Scientist: How does the starting antibody Fv sit on this Streptomyces MmcQ/YjbR family DNA-binding protein?

Target: MSASGDRLQDTARRAALALPDVSHGYPFTPGLDVYKVAGKVFLIVTDDPDEQIITVKCEPEHARAHVRGYASITPGRYLDKRHWISLGPGPGITERLITDAVEDSYDLVAERLPRPAPRVRRARRRRVVPEPPADPRRLRQGQ

Starting design: VH: EVQLVESGGGLVQPGGSLRLSCAASGFTFSDYWMSWVRQAPGKGLEWVSVITLSGSAYYADSVKGRFTISRHNSKNTLYLQMNSLRAEDTAVYYCARDIFTFGVWGQGTTVTVSS VL: DIVMTQSPSFLSASVGDRVTITCRASQGIDDDFFAWYQQKPGKAPKLLIYAADILESGVPSRFSGSGSGTEFTLTISSLQPEDFATYYCQQGYGFPSITFGQGTKLEIK

Computed backbone of the complex, before any changes:
């Protein structure tokens, strides 16, 4: 296990648990910690010391941009590879990026629910397709 | 092109054994969970088994203890060992990619269990 | 196990008709784990719709899906002769229990 992989997964768990009405557990296999809102999956944390990743839902255009922009981001390991991405530790994988990915996944999943209450503290406007090239810590291929 | 090709079907007596194979091509086999799904003549689809990326196996209750799913990632091949076969195991057996959405299917191999 | 029940089991309709097939789950499921398949005689099933409402690449736009929780629908907006087939719903939310509906056989008049 790597310290950077532990930090990635701890960051993702904290971000998820800060959101409203989140539950989690191991409904599929003992190695997958699955986070849900109203029974819908928005985050999977993989408890594998050889593959410390998280998997989140992502708009297809944003998913492709993430996969192109970061060596440690791949199409989703477990779900539809167009709408899910997996993040591993690596250059450019910051706490902010991880938190935004988790919150954006939650927002995508929650927007398809019946509307019982408004959500607050959304980072929808701050998130997105990787920002214009102002962040030097973002990994590019062959940097 | 993504392809799954099953083989190993045939006629076998009750209590017999048969091993099915599924040859995969056109994708990174080790990145996918793989399933077997069967269809008895004139009947609907029935999920049989799945094997995960880590090699853990899960089975429908109707086949537990009799069937064993396995994979050989370097050969791009999925297997189903079927033991103690019964007449109700008669079906077309499909290999399918993934678990939650089966976007790629083989053409199937027919298993007939009869005396 | 999550039981998937389709209705109707058999349907006869004319070219140009709007056709609706319903699938009911015995408990609530995440629609990201729900799919519809088409199967023509002698052929393997073909994925039509995944995640309840997303059309698979190459599937005609007359097919659509909707629903969440326990009730899901497949709609064909204007039935064509090539739509003669059996249709299956499927869920993977109850893993390791993965289940299909019993099927709906659609005949074209």
């Amino acid at each position: 296990m790597s310290a950077s992989g532990d930090r990635l997964q701890d960051t993702a768990r904290r971000a998820a648990l800060a959101l409203p009405d989140v539950s989690h557990g191991y409904p599929f296999t003992p190695g997958l910690d699955v986070y849900k809102v109203a029974g819908k999956v928005f985050l999977i944390v993989t408890d594998d010391p050889d593959e410390q990743i998280i998997t989140v839902k992502c708009e297809p255009e944003h998913a492709r941009a993430h996969v192109r922009g970061y060596a440690s981001i791949t199409p989703g390991r477990y779900l539809d590879k167009r709408h899910w991405i997996s993040l591993g530790p690596g250059p450019g994988i910051t706490e902010r990026l991880i938190t935004d990915a988790v919150e954006d996944s939650y927002d995508l999943v929650a927007e398809r629910l019946p509307r019982p209450a408004p959500r607050v503290r959304r980072a929808r406007r701050r998130r997105v397709v990787p920002e214009p090239p102002a962040d030097p810590r973002r990994l590019r291929q062959g940097q | 092109e993504v392809q799954l090709v099953e083989s190993g079907g045939g006629l076998v007596q009750p209590g017999g054994s048969l091993r099915l194979s599924c040859a995969a091509s056109g994708f990174t086999f080790s990145d996918y969970w793989m399933s077997w799904v069967r269809q008895a003549p004139g009947k609907g689809l029935e999920w049989v088994s799945v094997i995960t990326l880590s090699g853990s196996a899960y089975y429908a209750d109707s086949v537990k203890g009799r069937f064993t799913i396995s994979r050989h990632n370097s050969k791009n091949t999925l297997y189903l060992q079927m033991n103690s076969l019964r007449a109700e195991d008669t079906a077309v057996y499909y290999c399918a990619r993934d678990i939650f959405t089966f976007g790629v299917w083989g053409q199937g191999t027919t298993v007939t269990v009869s005396s | 196990d999550i039981v998937m029940t389709q209705s109707p089991s058999f349907l006869s309709a004319s070219v140009g008709d709007r056709v609706t097939i319903t699938c009911r789950a015995s408990q609530g499921i995440d629609d990201d784990f729900f799919a519809w398949y088409q199967q023509k005689p002698g052929k393997a099933p073909k994925l039509l719709i995944y995640a309840a409402d997303i059309l698979e690449s190459g599937v005609p736009s007359r097919f659509s899906g909707s629903g969440s929780g326990t009730e899901f629908t497949l709609t064909i907006s204007s039935l064509q002769p090539e739509d003669f087939a059996t249709y299956y719903c499927q869920q993977g939310y109850g893993f390791p229990s993965i289940t299909f509906g019993q099927g709906t056989k659609l005949e074209i008049k």

Colleague: All the structures and binding changes here are predictions, not measurements. Numbering runs sequentially along each chain. Light-chain D31, D32 and D53 form salt bridges with a basic patch comprising target K40, K57 and R112. Light-chain F33 lies against target F28, V41 and L79, while heavy-chain F100 meets target Y78 and L79. Heavy-chain D31 pairs with target R77.

Scientist: What does heavy-chain L53W with light-chain L55Q/Y93W do?

Colleague: Predicted affinity is higher, and this variant becomes the current lead. Heavy-chain L53 contacts only target R77; tryptophan also reaches target T46, E51, I53 and Y78 and hydrogen-bonds to D48. Light-chain W93 gives up tyrosine's hydrogen bonds to target K36 and G39 but adds packing against F28 and V41. Light-chain Q55 just grazes target R82. Broader aromatic packing plausibly helps, though no mutation is isolated.

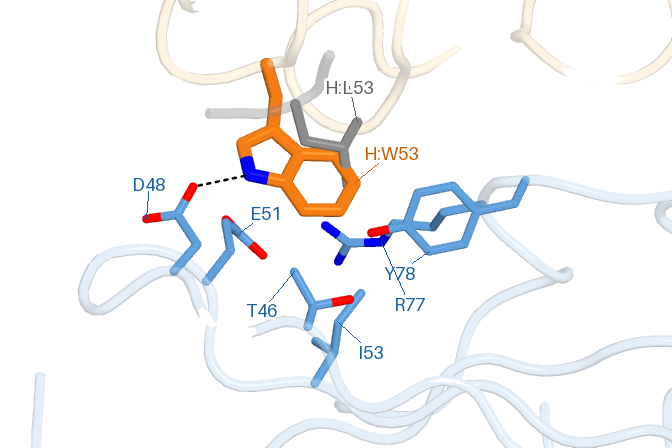
Heavy-chain L53W near target D48, R77 and Y78, with the old side chain in gray overlaid on the new pose, the new one in orange and target residues in blue. Each close-up shows one of several predicted models, with close polar atoms joined by dashes; the text follows the consensus of the predictions, so the two can differ.

Scientist: And light-chain Y50N?

Colleague: The modelled interface improves, so the mutation is kept. This framework tyrosine rests against target D80 and H83, whereas asparagine hydrogen-bonds to D80. A small amide probably suits that carboxylate better than a bulky ring.

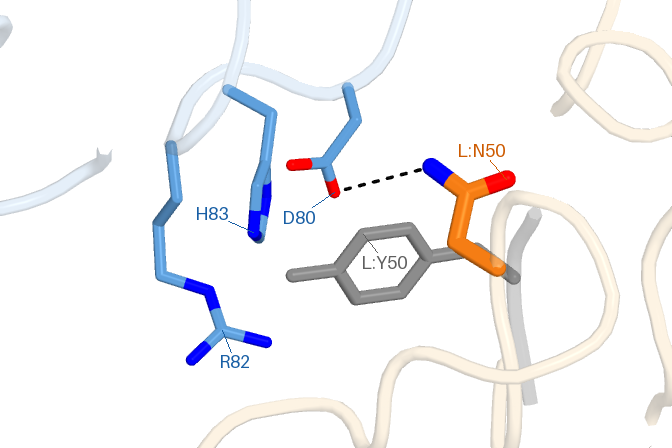
Light-chain Y50N beside target D80, R82 and H83.

Scientist: What about heavy-chain S54T/F100M with light-chain F33Y?

Colleague: That is predicted to be severely damaging. In the current lead, both phenylalanines touch target F28 and L79, while heavy-chain S54 skims target D48. Disturbing the hydrophobic cluster may be responsible, but the variant cannot be placed reliably, so its contacts are unknown.

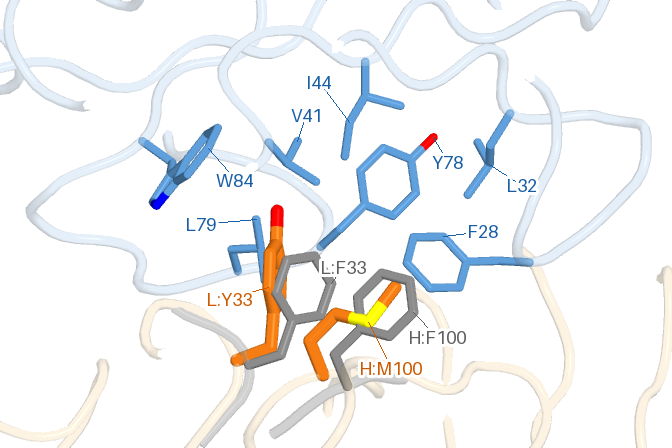
Light-chain F33Y and heavy-chain F100M overlaid on the earlier pose, near target F28, Y78 and L79.

Scientist: How does light-chain D31E/G92N fare?

Colleague: Predicted affinity is much lower. Light-chain E31 keeps the salt bridges to target K40 and R112, and N92, like the glycine, only brushes target F28. Light-chain D32 loses its packing against target W84, but these contacts hardly explain so large a drop.

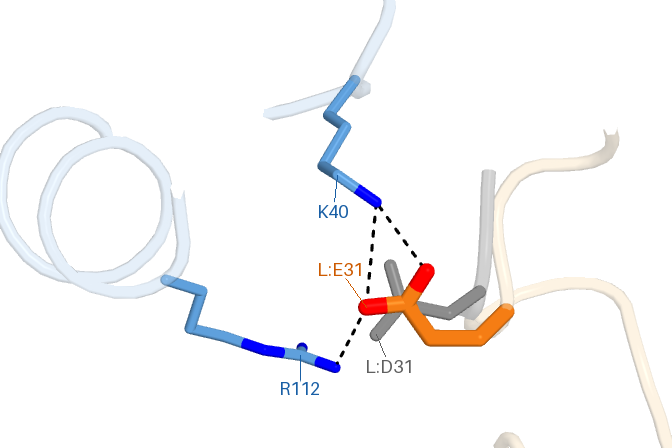
Light-chain D31E with target K40 and R112.

Scientist: What happens with light-chain I29V?

Colleague: It is predicted to be harmless but no real gain, so the current lead stands. Neither side chain at this CDR-L1 position makes lasting contact with the target.

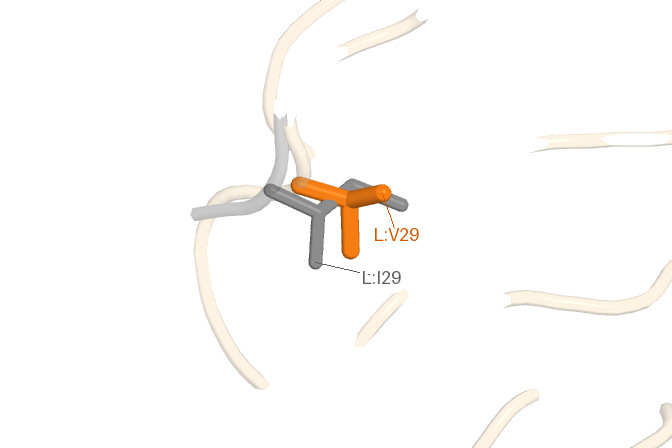
Light-chain I29V, with no target residue near enough to draw.

Scientist: And light-chain S57D?

Colleague: Predicted affinity is essentially unchanged, and serine stays. Aspartate turns a glancing CDR-L2 contact with target R82 into a salt bridge. Perhaps the cost of stripping water from the charges offsets their attraction.

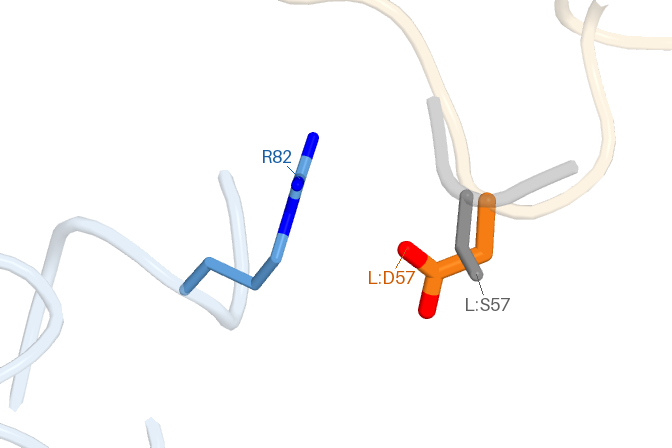
Light-chain S57D beside target R82.

Scientist: What comes of heavy-chain D98S/F100Y with light-chain I54V?

Colleague: The modelled interface deteriorates sharply, leaving no trustworthy pose. Serine cannot reproduce the salt bridge from heavy-chain D98 to target K81. Tyrosine adds a hydroxyl where heavy-chain F100 meets hydrophobic target residues, and valine shortens the side chain resting on target H83. Any of these could contribute.

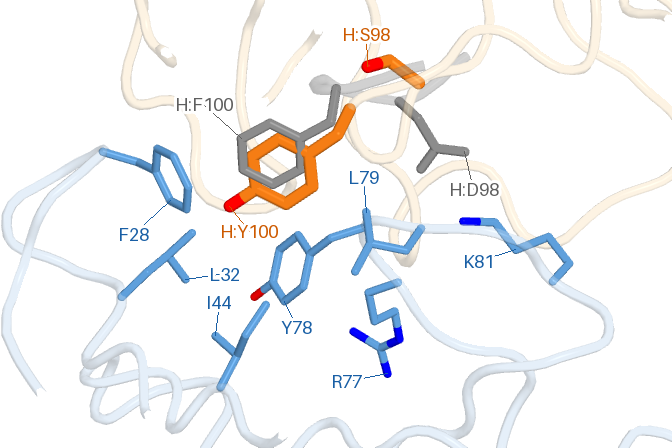
Heavy-chain D98S/F100Y superimposed on the earlier pose, near target F28, Y78, L79 and K81.

Scientist: What does light-chain D32T do?

Colleague: It is predicted to be harmful. Threonine keeps contact with target W84 and adds L79, but forfeits the salt bridge to target K57. The hydrogen bond from light-chain N50 to target D80 also disappears. Extra packing apparently cannot replace those polar interactions.

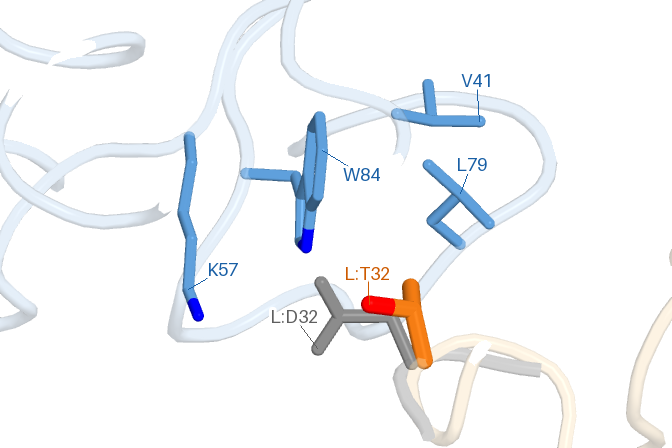
Light-chain D32T among target V41, K57, L79 and W84.

Scientist: How about heavy-chain W53F with light-chain G92I?

Colleague: Predicted affinity is far lower, and the variant's placement is uncertain. Phenylalanine lacks the ring NH available to heavy-chain W53 for bonding to target D48, while isoleucine adds bulk to CDR-L3 near target F28. Their effects cannot be separated here.

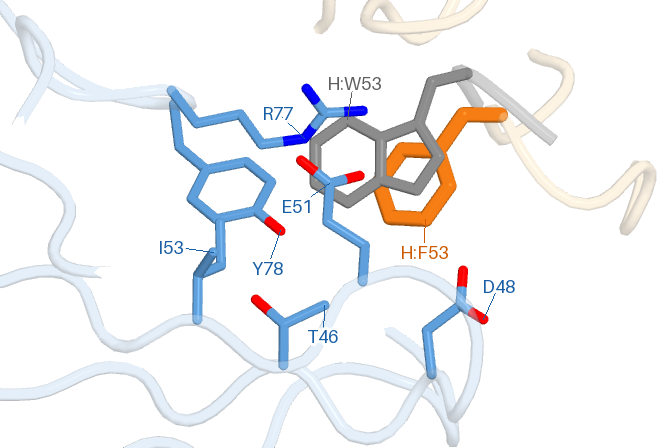
Heavy-chain W53F with target T46, D48, E51, R77 and Y78.

Scientist: And light-chain G92N alone?

Colleague: It is predicted to be highly damaging. The position still scarcely touches target F28, yet light-chain D31 and D53 both lose their salt bridges to target R112. Glycine may permit a loop shape that larger residues disrupt. That would fit both earlier variants replacing it, and means light-chain D31E need not have been at fault.

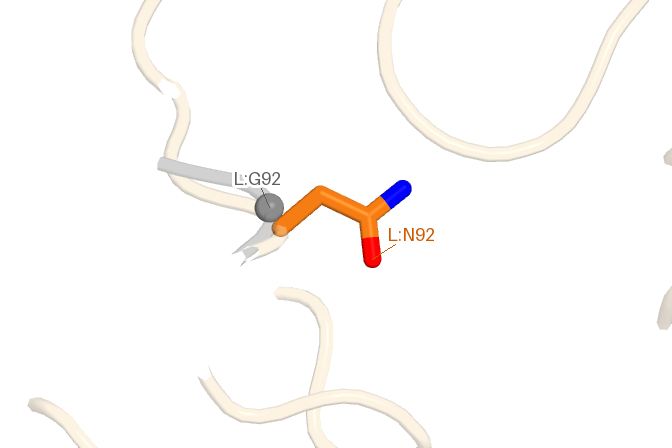
Light-chain G92N, with no target residue within drawing range.

Scientist: What about heavy-chain S54F with light-chain D30T?

Colleague: The modelled interface deteriorates greatly. Heavy-chain F54 packs against target D48, which serine only skims. Light-chain T30 still touches target K40, but the backbone hydrogen bond shifts from target V41 to G39. Light-chain D32 also loses contact with target W84, and light-chain N50 its bond to target D80. Either mutation might unsettle the fit.

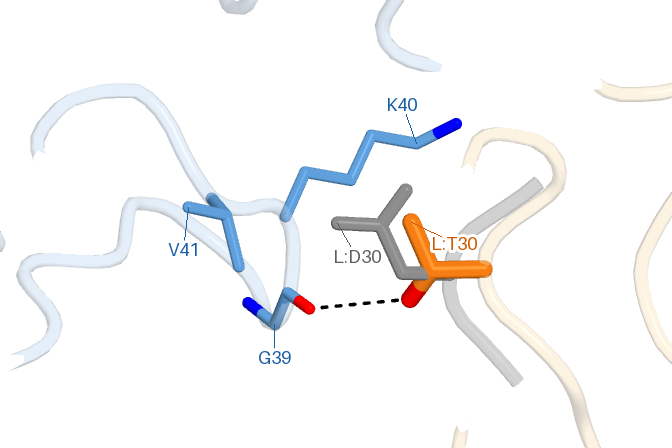
Light-chain D30T beside target G39, K40 and V41.

Scientist: How does light-chain D30L/F33N/D53W do?

Colleague: The combination is predicted to be very harmful, and no dependable pose emerges. It replaces an aspartate bonded to the target V41 backbone, a ring covering target F28, V41 and L79, and an aspartate paired with target R112. Swapping polar and hydrophobic character probably mismatches this surface, though the individual costs are unknown.

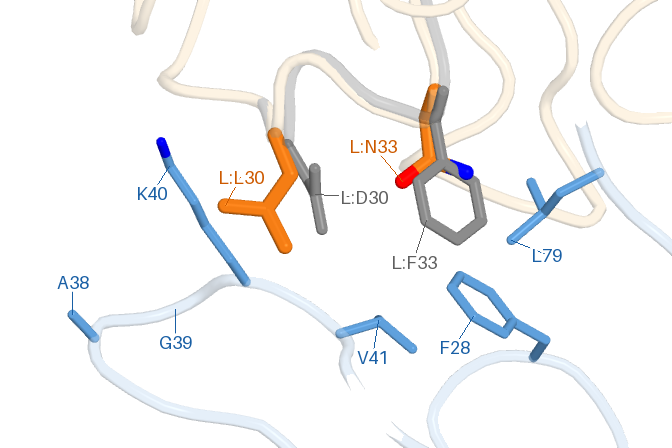
Light-chain D30L/F33N overlaid on the earlier pose, near target F28, K40, V41 and L79.

Scientist: What happens with heavy-chain T52N and light-chain D53N?

Colleague: The pair is predicted to be advantageous and joins the current lead. Heavy-chain position 52 has no stable target contact before or after. Light-chain N53 gives up the salt bridge and merely grazes target R112, while heavy-chain W33 loses contact with target L32. The contacts do not explain the gain, and neither mutation alone can be credited.

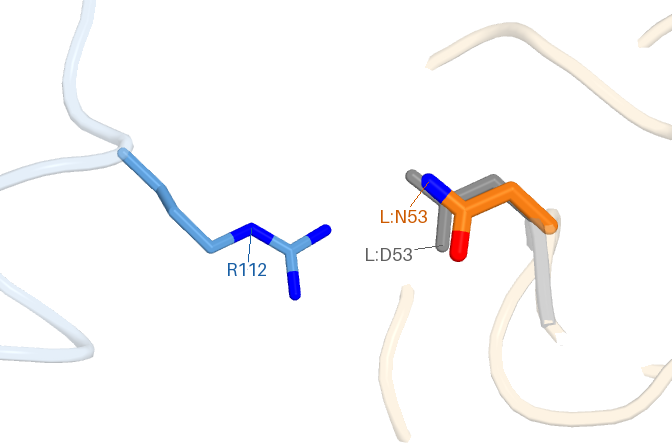
Light-chain D53N beside target R112.

Scientist: And heavy-chain Y32W with light-chain W93F?

Colleague: Together they are predicted to be tolerated, without clear benefit, so neither is kept. Heavy-chain W32 settles against target K81, which tyrosine only brushes. Light-chain F93 retains target F28 but trades V41 for K36. Some heavy-chain packing against target T46 and R77 is lost, so gains and losses may cancel.

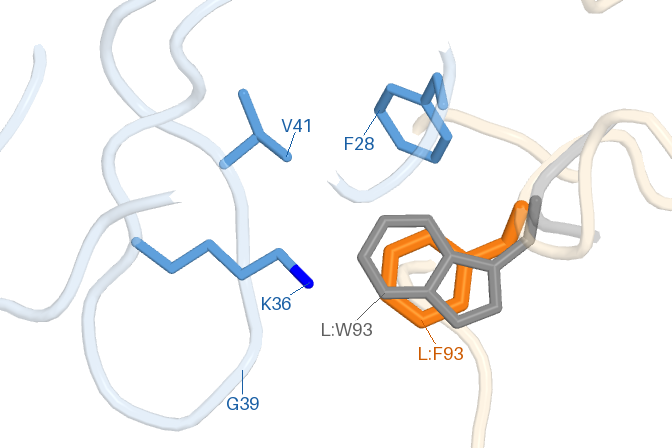
Light-chain W93F among target F28, K36, G39 and V41.

Scientist: Which design is best overall?

Colleague: The one carrying heavy-chain T52N/L53W and light-chain Y50N/D53N/L55Q/Y93W. Its predicted affinity is far higher than the starting design's, and its interface is modelled with confidence.

Final design: VH: EVQLVESGGGLVQPGGSLRLSCAASGFTFSDYWMSWVRQAPGKGLEWVSVINWSGSAYYADSVKGRFTISRHNSKNTLYLQMNSLRAEDTAVYYCARDIFTFGVWGQGTTVTVSS VL: DIVMTQSPSFLSASVGDRVTITCRASQGIDDDFFAWYQQKPGKAPKLLINAANIQESGVPSRFSGSGSGTEFTLTISSLQPEDFATYYCQQGWGFPSITFGQGTKLEIK

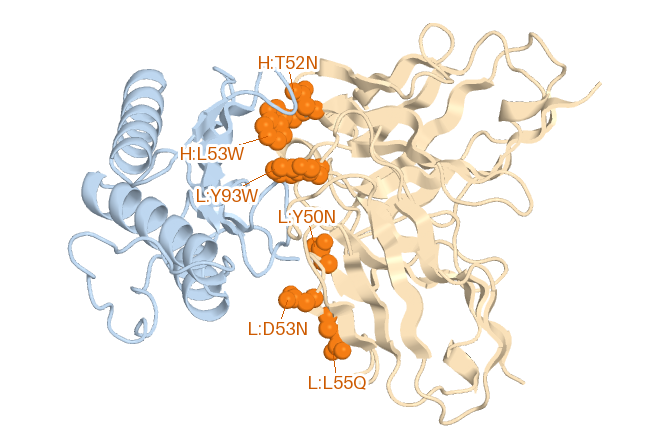
The final complex, with the target pale blue, the binder pale orange and side chains differing from the start as orange spheres.

Scientist: So what does this target want from a binder?

Colleague: The predictions favor an aromatic core bordered by well-placed polar groups. Heavy-chain W33 and F100, with light-chain F33, W93 and F95, cover target F28, T29, V41, Y78 and L79. Heavy-chain W53 extends that packing and bonds to target D48, although its benefit appears only alongside other mutations.

Around the core, they favor aspartates: light-chain D30, D31 and D32 facing target K40, R112 and K57, and heavy-chain D31 and D98 facing target R77 and K81. A small amide at light-chain position 50 suits target D80. Not every salt bridge pays, since adding one at light-chain position 57 changes little, and the best design lacks one at light-chain position 53.

The predictions argue against replacing light-chain G92 or removing the charge of light-chain D32. Less certainly, because those mutations come in combinations, they also disfavor altering heavy-chain F100 or light-chain D30 and F33.